The target here is FMN reductase (NADPH) from Mesorhizobium, an enzyme that uses NADPH to reduce a flavin; the sequence shown may be only one domain of it.

Target sequence: MARLSVLGISGGVNTPSRTTAVVNALVKAVALRVPADTGLIEITEAAPSLFAGLSRGALGASGEAIIQRVENADLLVVGTPVYRASYTGALKHLFDLVDYRALTGKTVLLAATGGSPYHGLMLEHQLRPLFGFFGAVTVPTGVYGAPDDFIEGEIAGAAIIERISRAATEAVSLLNSSHANDAVATRVG

The binder is a 64-residue miniprotein, and this is the working design at the outset.

Starting binder sequence: MERYYEMYEEAQDIFYEKFRKNGNISADEVLLYQKKIAKLLYLFIYDGTDEEIDKVFEDIKKEI

The site on the target is built mainly from two helices, one running from about Pro117 to Gly132 and the other from Arg163 to Ser178. Beside them lies a loop from Ala136 to Gly142. The surface is mixed: Leu121, Val137, Pro140 and Leu174 offer greasy patches, while Glu124, Arg128, Arg163, Arg166 and Glu170 bring charge. Structures and outcomes alike are computed by a model that scores predicted interfaces; nothing here is measured.

Problem: Would you expect glutamine 12 to phenylalanine to help this binder engage the target? Gln12 sits in the binder's first helix. Its side chain hydrogen-bonds to the backbone of the target's Pro140 and rests against that residue, while its own backbone hydrogen-bonds to the target's Arg166.

Solution: No, it should hinder engagement, and by a large margin. The working design is kept. The model cannot place Phe12 reliably, so its new contacts are unknown. A likely reason is that phenylalanine's side chain cannot form the hydrogen bond that glutamine makes.

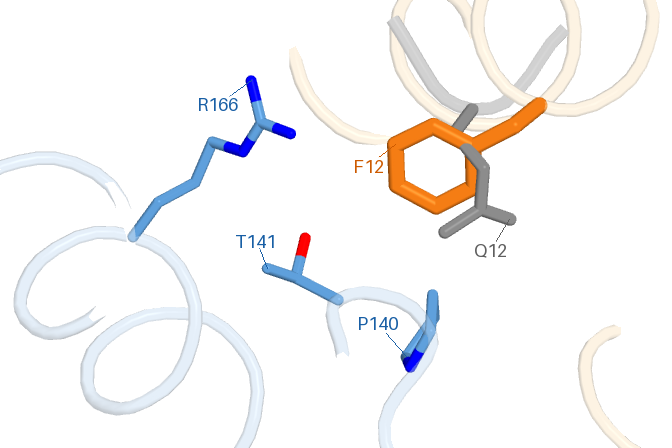
Glutamine 12 to phenylalanine near the target's Pro140, Thr141 and Arg166, with the old side chain gray, the new one orange and the target's residues blue. Dashes in these pictures mark polar contacts in a single prediction; some don't hold up in repeat predictions, and the text doesn't count them.

Problem: Can I order tyrosine 5 to phenylalanine together with glutamate 63 to aspartate without worrying about losing binding? Tyr5, in the first helix, lies against the target's Leu121. Glu63, in the binder's third helix, has no lasting contact with the target.

Solution: No, predicted binding drops, and the working design is unchanged. Neither new side chain has a dependable modelled position. Phenylalanine keeps the ring and loses only the hydroxyl, yet Tyr5 shows no hydrogen bond to lose, so the contacts do not explain the result.

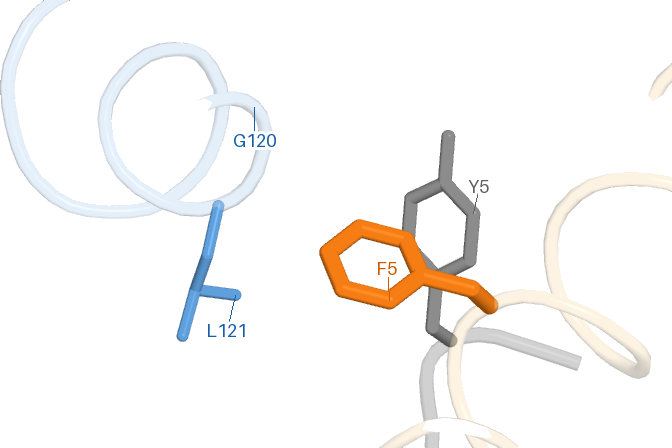
Tyrosine 5 to phenylalanine beside the target's Gly120 and Leu121.

Problem: Evaluate the effect of phenylalanine 15 to valine, paired with aspartate 28 to glutamate, on the affinity of the binder for the target. Phe15, in the first helix, covers the target's Pro140. Asp28, near the start of the second helix, only grazes the target's Ala183.

Solution: Predicted affinity decreases, so this candidate is set aside. The new contacts cannot be read with any trust. With two substitutions made at once, the loss cannot be pinned on either.

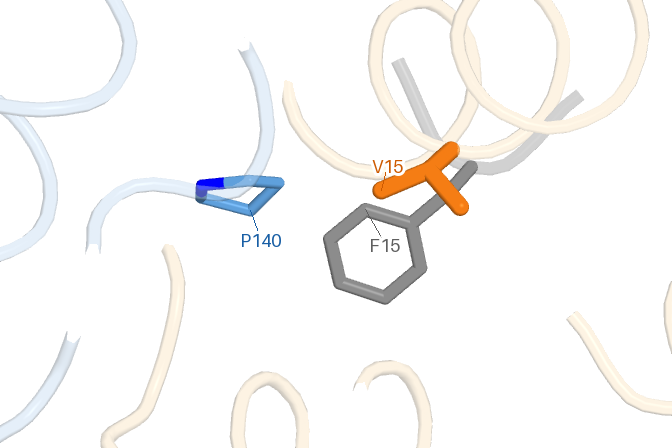
Phenylalanine 15 to valine beside the target's Pro140.

Problem: Label the methionine 1 to alanine variant as gain, loss, or neutral with respect to binding. Met1, at the binder's flexible start, rests on the target's Leu121.

Solution: Loss, by the model's estimate; the working design stands. Where Ala1 ends up is unclear. This substitution is made alone, so the loss belongs to it. Alanine is much smaller and probably covers less of the greasy leucine.

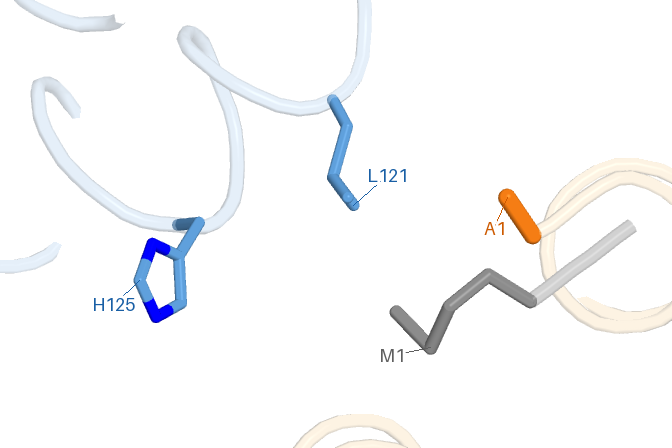
Methionine 1 to alanine near the target's Leu121 and His125.

Problem: I wonder if you could help me understand the effect of methionine 1 to tyrosine, with aspartate 28 to leucine, on how well the binder recognises the target. Met1 still rests on the target's Leu121, and Asp28 still makes only a glancing contact with Ala183.

Solution: Predicted recognition suffers, and the working design carries on as before. The model offers no trustworthy position for either new residue. Tyrosine is large, so lost bulk is not an obvious explanation, and the two effects cannot be separated.

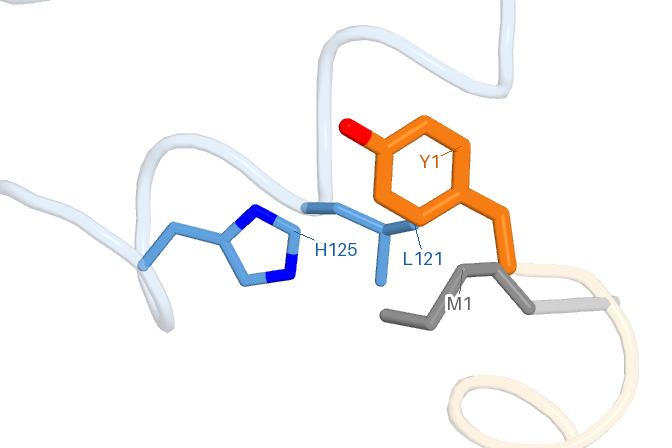
Methionine 1 to tyrosine near the target's Leu121 and His125.

Problem: Would you expect tyrosine 5 to glutamate plus phenylalanine 15 to threonine to help this binder engage the target? In the working design, Tyr5 lies on the target's Leu121 and Phe15 on its Pro140, both from the first helix.

Solution: No, the prediction is weaker engagement, and the candidate is dropped. The new contacts remain unresolved. Both substitutions put a more polar side chain where an aromatic one met a greasy residue, which may be the trouble, though the share of each is unknown.

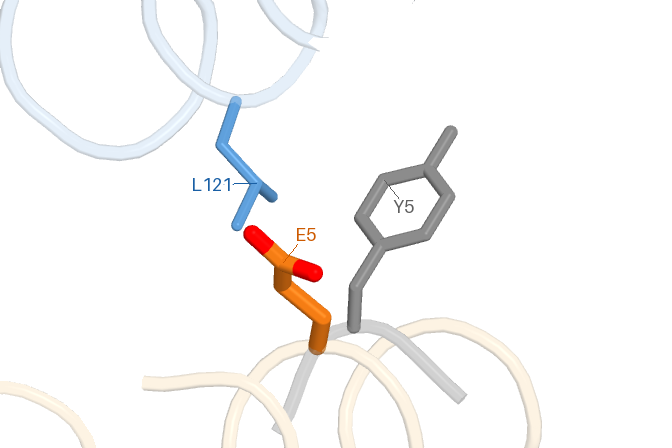
Tyrosine 5 to glutamate beside the target's Leu121.

Problem: Can I order valine 30 to isoleucine and isoleucine 64 to valine without worrying about losing binding? Val30, in the second helix, nestles among the target's Val137, Pro140 and Leu174. Ile64, the last residue, has no lasting target contact.

Solution: No, binding likely drops according to the model, so the working design holds its place. Neither new side chain is placed clearly. Isoleucine is slightly larger than valine and may crowd a spot that is already filled, but the paired change at 64 keeps this tentative.

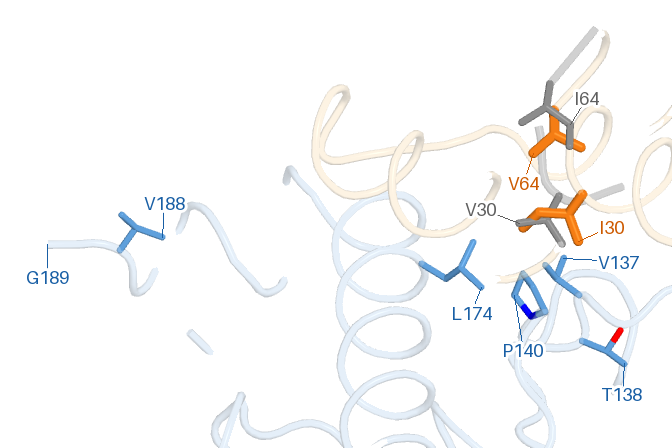
Valine 30 to isoleucine and isoleucine 64 to valine, with the target's Val137, Thr138, Pro140, Leu174, Val188 and Gly189.

Problem: Evaluate the effect of phenylalanine 19 to leucine, alongside glutamate 29 to glutamine, on the affinity of the binder for the target. Phe19, toward the end of the first helix, spreads over the target's Thr169, Glu170 and Ser173. Glu29, in the second helix, touches nothing steadily.

Solution: Affinity decreases in the prediction, and the working design does not change. The new arrangement is too uncertain to describe. Leucine lacks the broad, flat ring that spans three target residues, a plausible reason, although the change at 29 is not ruled out.

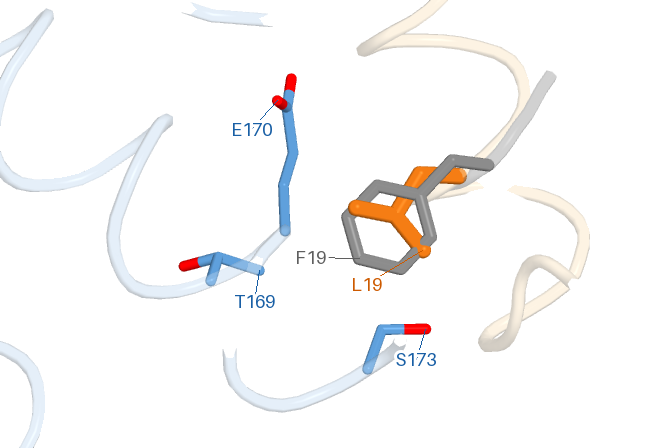
Phenylalanine 19 to leucine beside the target's Thr169, Glu170 and Ser173.

Problem: Label the variant carrying methionine 1 to tyrosine and isoleucine 25 to phenylalanine as gain, loss, or neutral with respect to binding. Met1 touches the target's Leu121. Ile25, in the loop between the first two helices, sits against the target's Glu170 and Leu174, and its backbone hydrogen-bonds to Ser173.

Solution: Loss, as modelled, with the working design retained. No new contacts can be stated firmly. Phenylalanine may be too bulky for the place isoleucine occupies, but Tyr1 could equally be at fault.

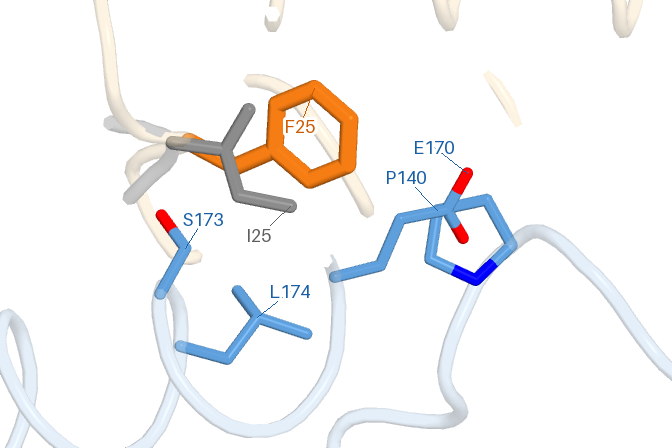
Isoleucine 25 to phenylalanine beside the target's Pro140, Glu170, Ser173 and Leu174.

Problem: I wonder if you could help me understand the effect of isoleucine 25 to leucine, with phenylalanine 44 to tyrosine, on how well the binder recognises the target. Ile25 has the loop contacts just described, to the target's Glu170, Leu174 and Ser173. Phe44, far along the second helix, has no steady target contact.

Solution: Predicted recognition improves, and this candidate becomes the working design. Leu25 keeps the old contacts, adds the target's Pro140, and gains a backbone hydrogen bond to Ser177. Tyr44 still has no steady contact. Leucine has the same size as isoleucine but a different branching, which may let it reach Pro140; a contribution from Tyr44 remains possible.

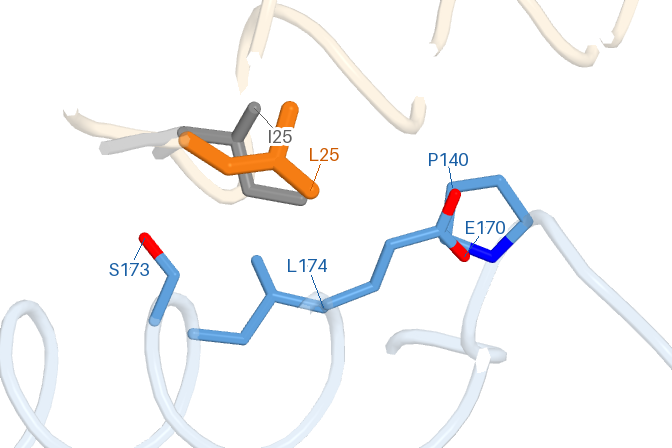
Isoleucine 25 to leucine beside the target's Pro140, Glu170, Ser173 and Leu174.

Problem: Would you expect glutamine 12 to arginine and phenylalanine 15 to asparagine to help this binder engage the target? The side chain of Gln12 hydrogen-bonds to the backbone of the target's Pro140, and its backbone to Arg166. Phe15 covers Pro140.

Solution: No, it should hinder engagement severely, by the model's reckoning, and the working design stays put. The new side chains have no reliable placement. Arginine brings a positive charge close to the target's own Arg166, and asparagine is a poor greasy cover for proline; either could contribute.

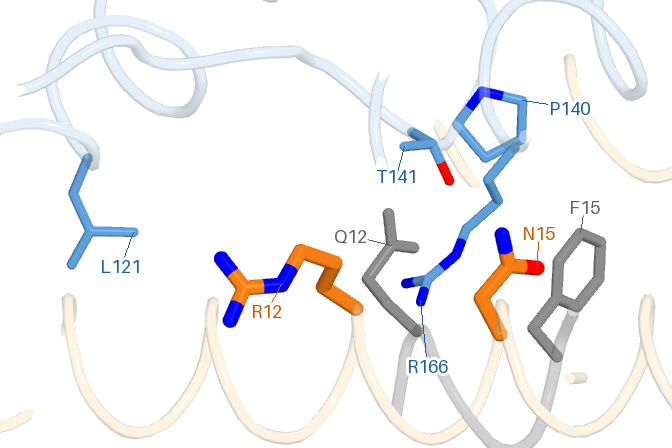
Glutamine 12 to arginine and phenylalanine 15 to asparagine near the target's Leu121, Pro140, Thr141 and Arg166.

Problem: Can I order glutamate 2 to valine and aspartate 13 to tyrosine without worrying about losing binding? Both residues are in the first helix. Glu2 lies against the target's Tyr118, and Asp13 forms a salt bridge with its Arg166.

Solution: No, predicted binding falls, and the working design is kept. Val2 has no steady contact, and Tyr13 merely brushes Arg166. Elsewhere Met1 loses the target's Leu121, Leu25 loses Pro140, and the backbone of Gln12 loses Arg166. Tyrosine carries no negative charge to pair with arginine, a likely part of the loss, though the two substitutions are not separated.

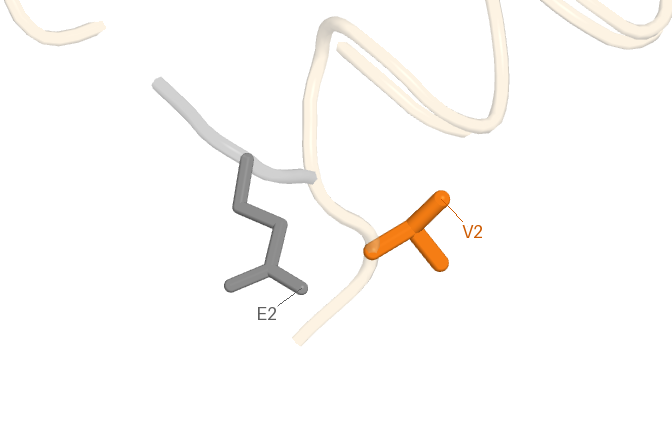
Glutamate 2 to valine, with the old binder laid onto the new pose and no target residue close enough to be drawn.

Problem: Evaluate the effect of alanine 27 to lysine on the affinity of the binder for the target. Ala27, at the start of the second helix, makes one small contact, with the target's Val137.

Solution: Affinity increases in the prediction, and this candidate is the new working design. Lys27 keeps Val137, touches Ser178, and hydrogen-bonds to both Ser178 and the backbone of Gly105 on the target. Tyr8 also gains a contact and a hydrogen bond with His125. There are costs: Glu9 loses its salt bridge with Arg163, and Leu25 loses Pro140 and its bond to Ser177. As the only substitution, lysine earns the credit, probably because its long, polar-tipped side chain reaches partners alanine cannot.

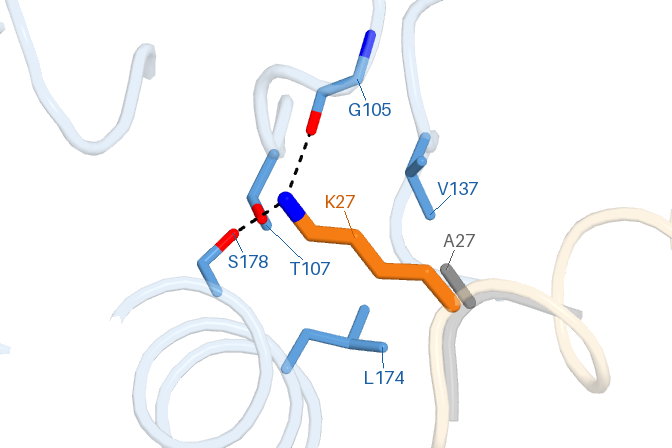
Alanine 27 to lysine near the target's Gly105, Thr107, Val137, Leu174 and Ser178.

Problem: Label the tyrosine 8 to threonine, asparagine 24 to glutamate variant as gain, loss, or neutral with respect to binding. Tyr8, in the first helix, touches the target's Leu121, Glu124 and His125, and hydrogen-bonds to His125. Asn24, in the loop, just reaches Ser173.

Solution: Loss, the model predicts, and the working design remains. Thr8 keeps only Glu124, and Glu24 still just reaches Ser173. Glu9 regains its salt bridge with the target's Arg163, but Tyr33, Gln34 and Tyr44 each give up a contact. Threonine is small and has no ring, which probably explains the contacts lost at position 8.

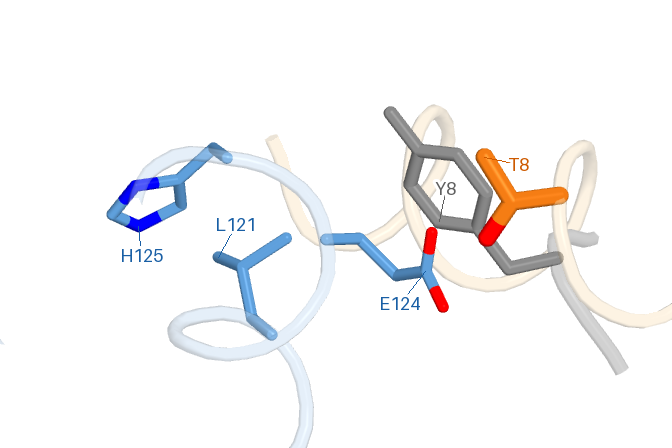
Tyrosine 8 to threonine near the target's Leu121, Glu124 and His125.

Problem: I wonder if you could help me understand the effect of phenylalanine 15 to valine, with valine 30 to alanine, on how well the binder recognises the target. Phe15 covers the target's Pro140; Val30 touches Val137, Pro140 and Leu174.

Solution: Predicted recognition improves, and this candidate replaces the working design. Val15 still covers Pro140, while Ala30 keeps Pro140 and Leu174 but gives up Val137. Glu9 pairs with the target's Arg163 again, Asn24 hydrogen-bonds to Ser173, and Leu25 returns to Pro140. Tyr4, Tyr5 and Gln34 each lose a contact. Two smaller side chains may let the binder settle closer, but the pair cannot be split.

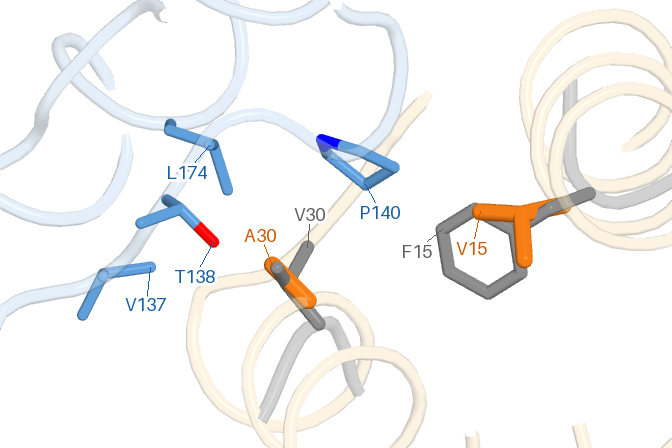
Phenylalanine 15 to valine and valine 30 to alanine near the target's Val137, Thr138, Pro140 and Leu174.

That last candidate is the best of all, and is predicted to bind far better than the starting design. It carries Val15, Leu25, Lys27, Ala30 and Tyr44.

Final binder sequence: MERYYEMYEEAQDIVYEKFRKNGNLSKDEALLYQKKIAKLLYLYIYDGTDEEIDKVFEDIKKEI

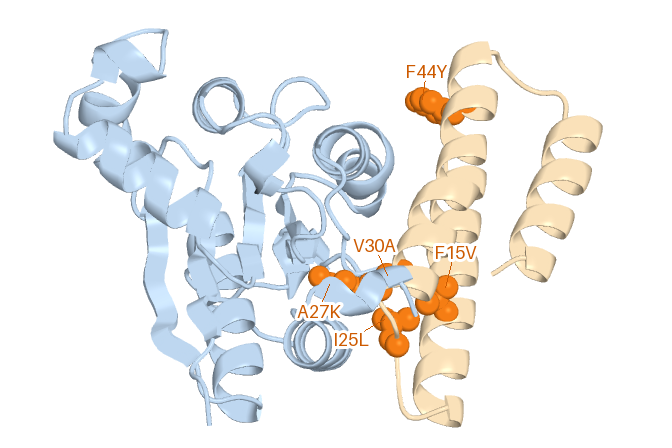
The whole final complex, with the target pale blue, the binder pale orange and the side chains that differ from the start as orange spheres.

What does this target want from a binder? The predictions favor a first helix that mixes aromatic and charged side chains. Position 12 asks for glutamine, whose side chain can hydrogen-bond; phenylalanine alone is heavily penalised there, and arginine fails in a pair. Acidic residues at 9 and 13 suit the target's Arg163 and Arg166. Tyrosine at 8 and phenylalanine at 19 look worth keeping, though their replacements were tested only in pairs. So does tyrosine at 5, where even phenylalanine does poorly in company. Methionine at 1 is better supported, since alanine alone weakens the prediction.

Around the target's Pro140 and Leu174, the predictions favor compact greasy side chains: leucine at 25 and alanine at 30, rather than phenylalanine and isoleucine. Valine at 15 appears in both a losing and a winning pair, so its value seems to depend on its surroundings. Lysine at 27 is the clearest gain, reaching the target's Gly105 and Ser178. Avoid, above all, giving up the hydrogen bonding at position 12, trading the acid at 13 for a neutral residue, or adding bulk where the second helix already sits close.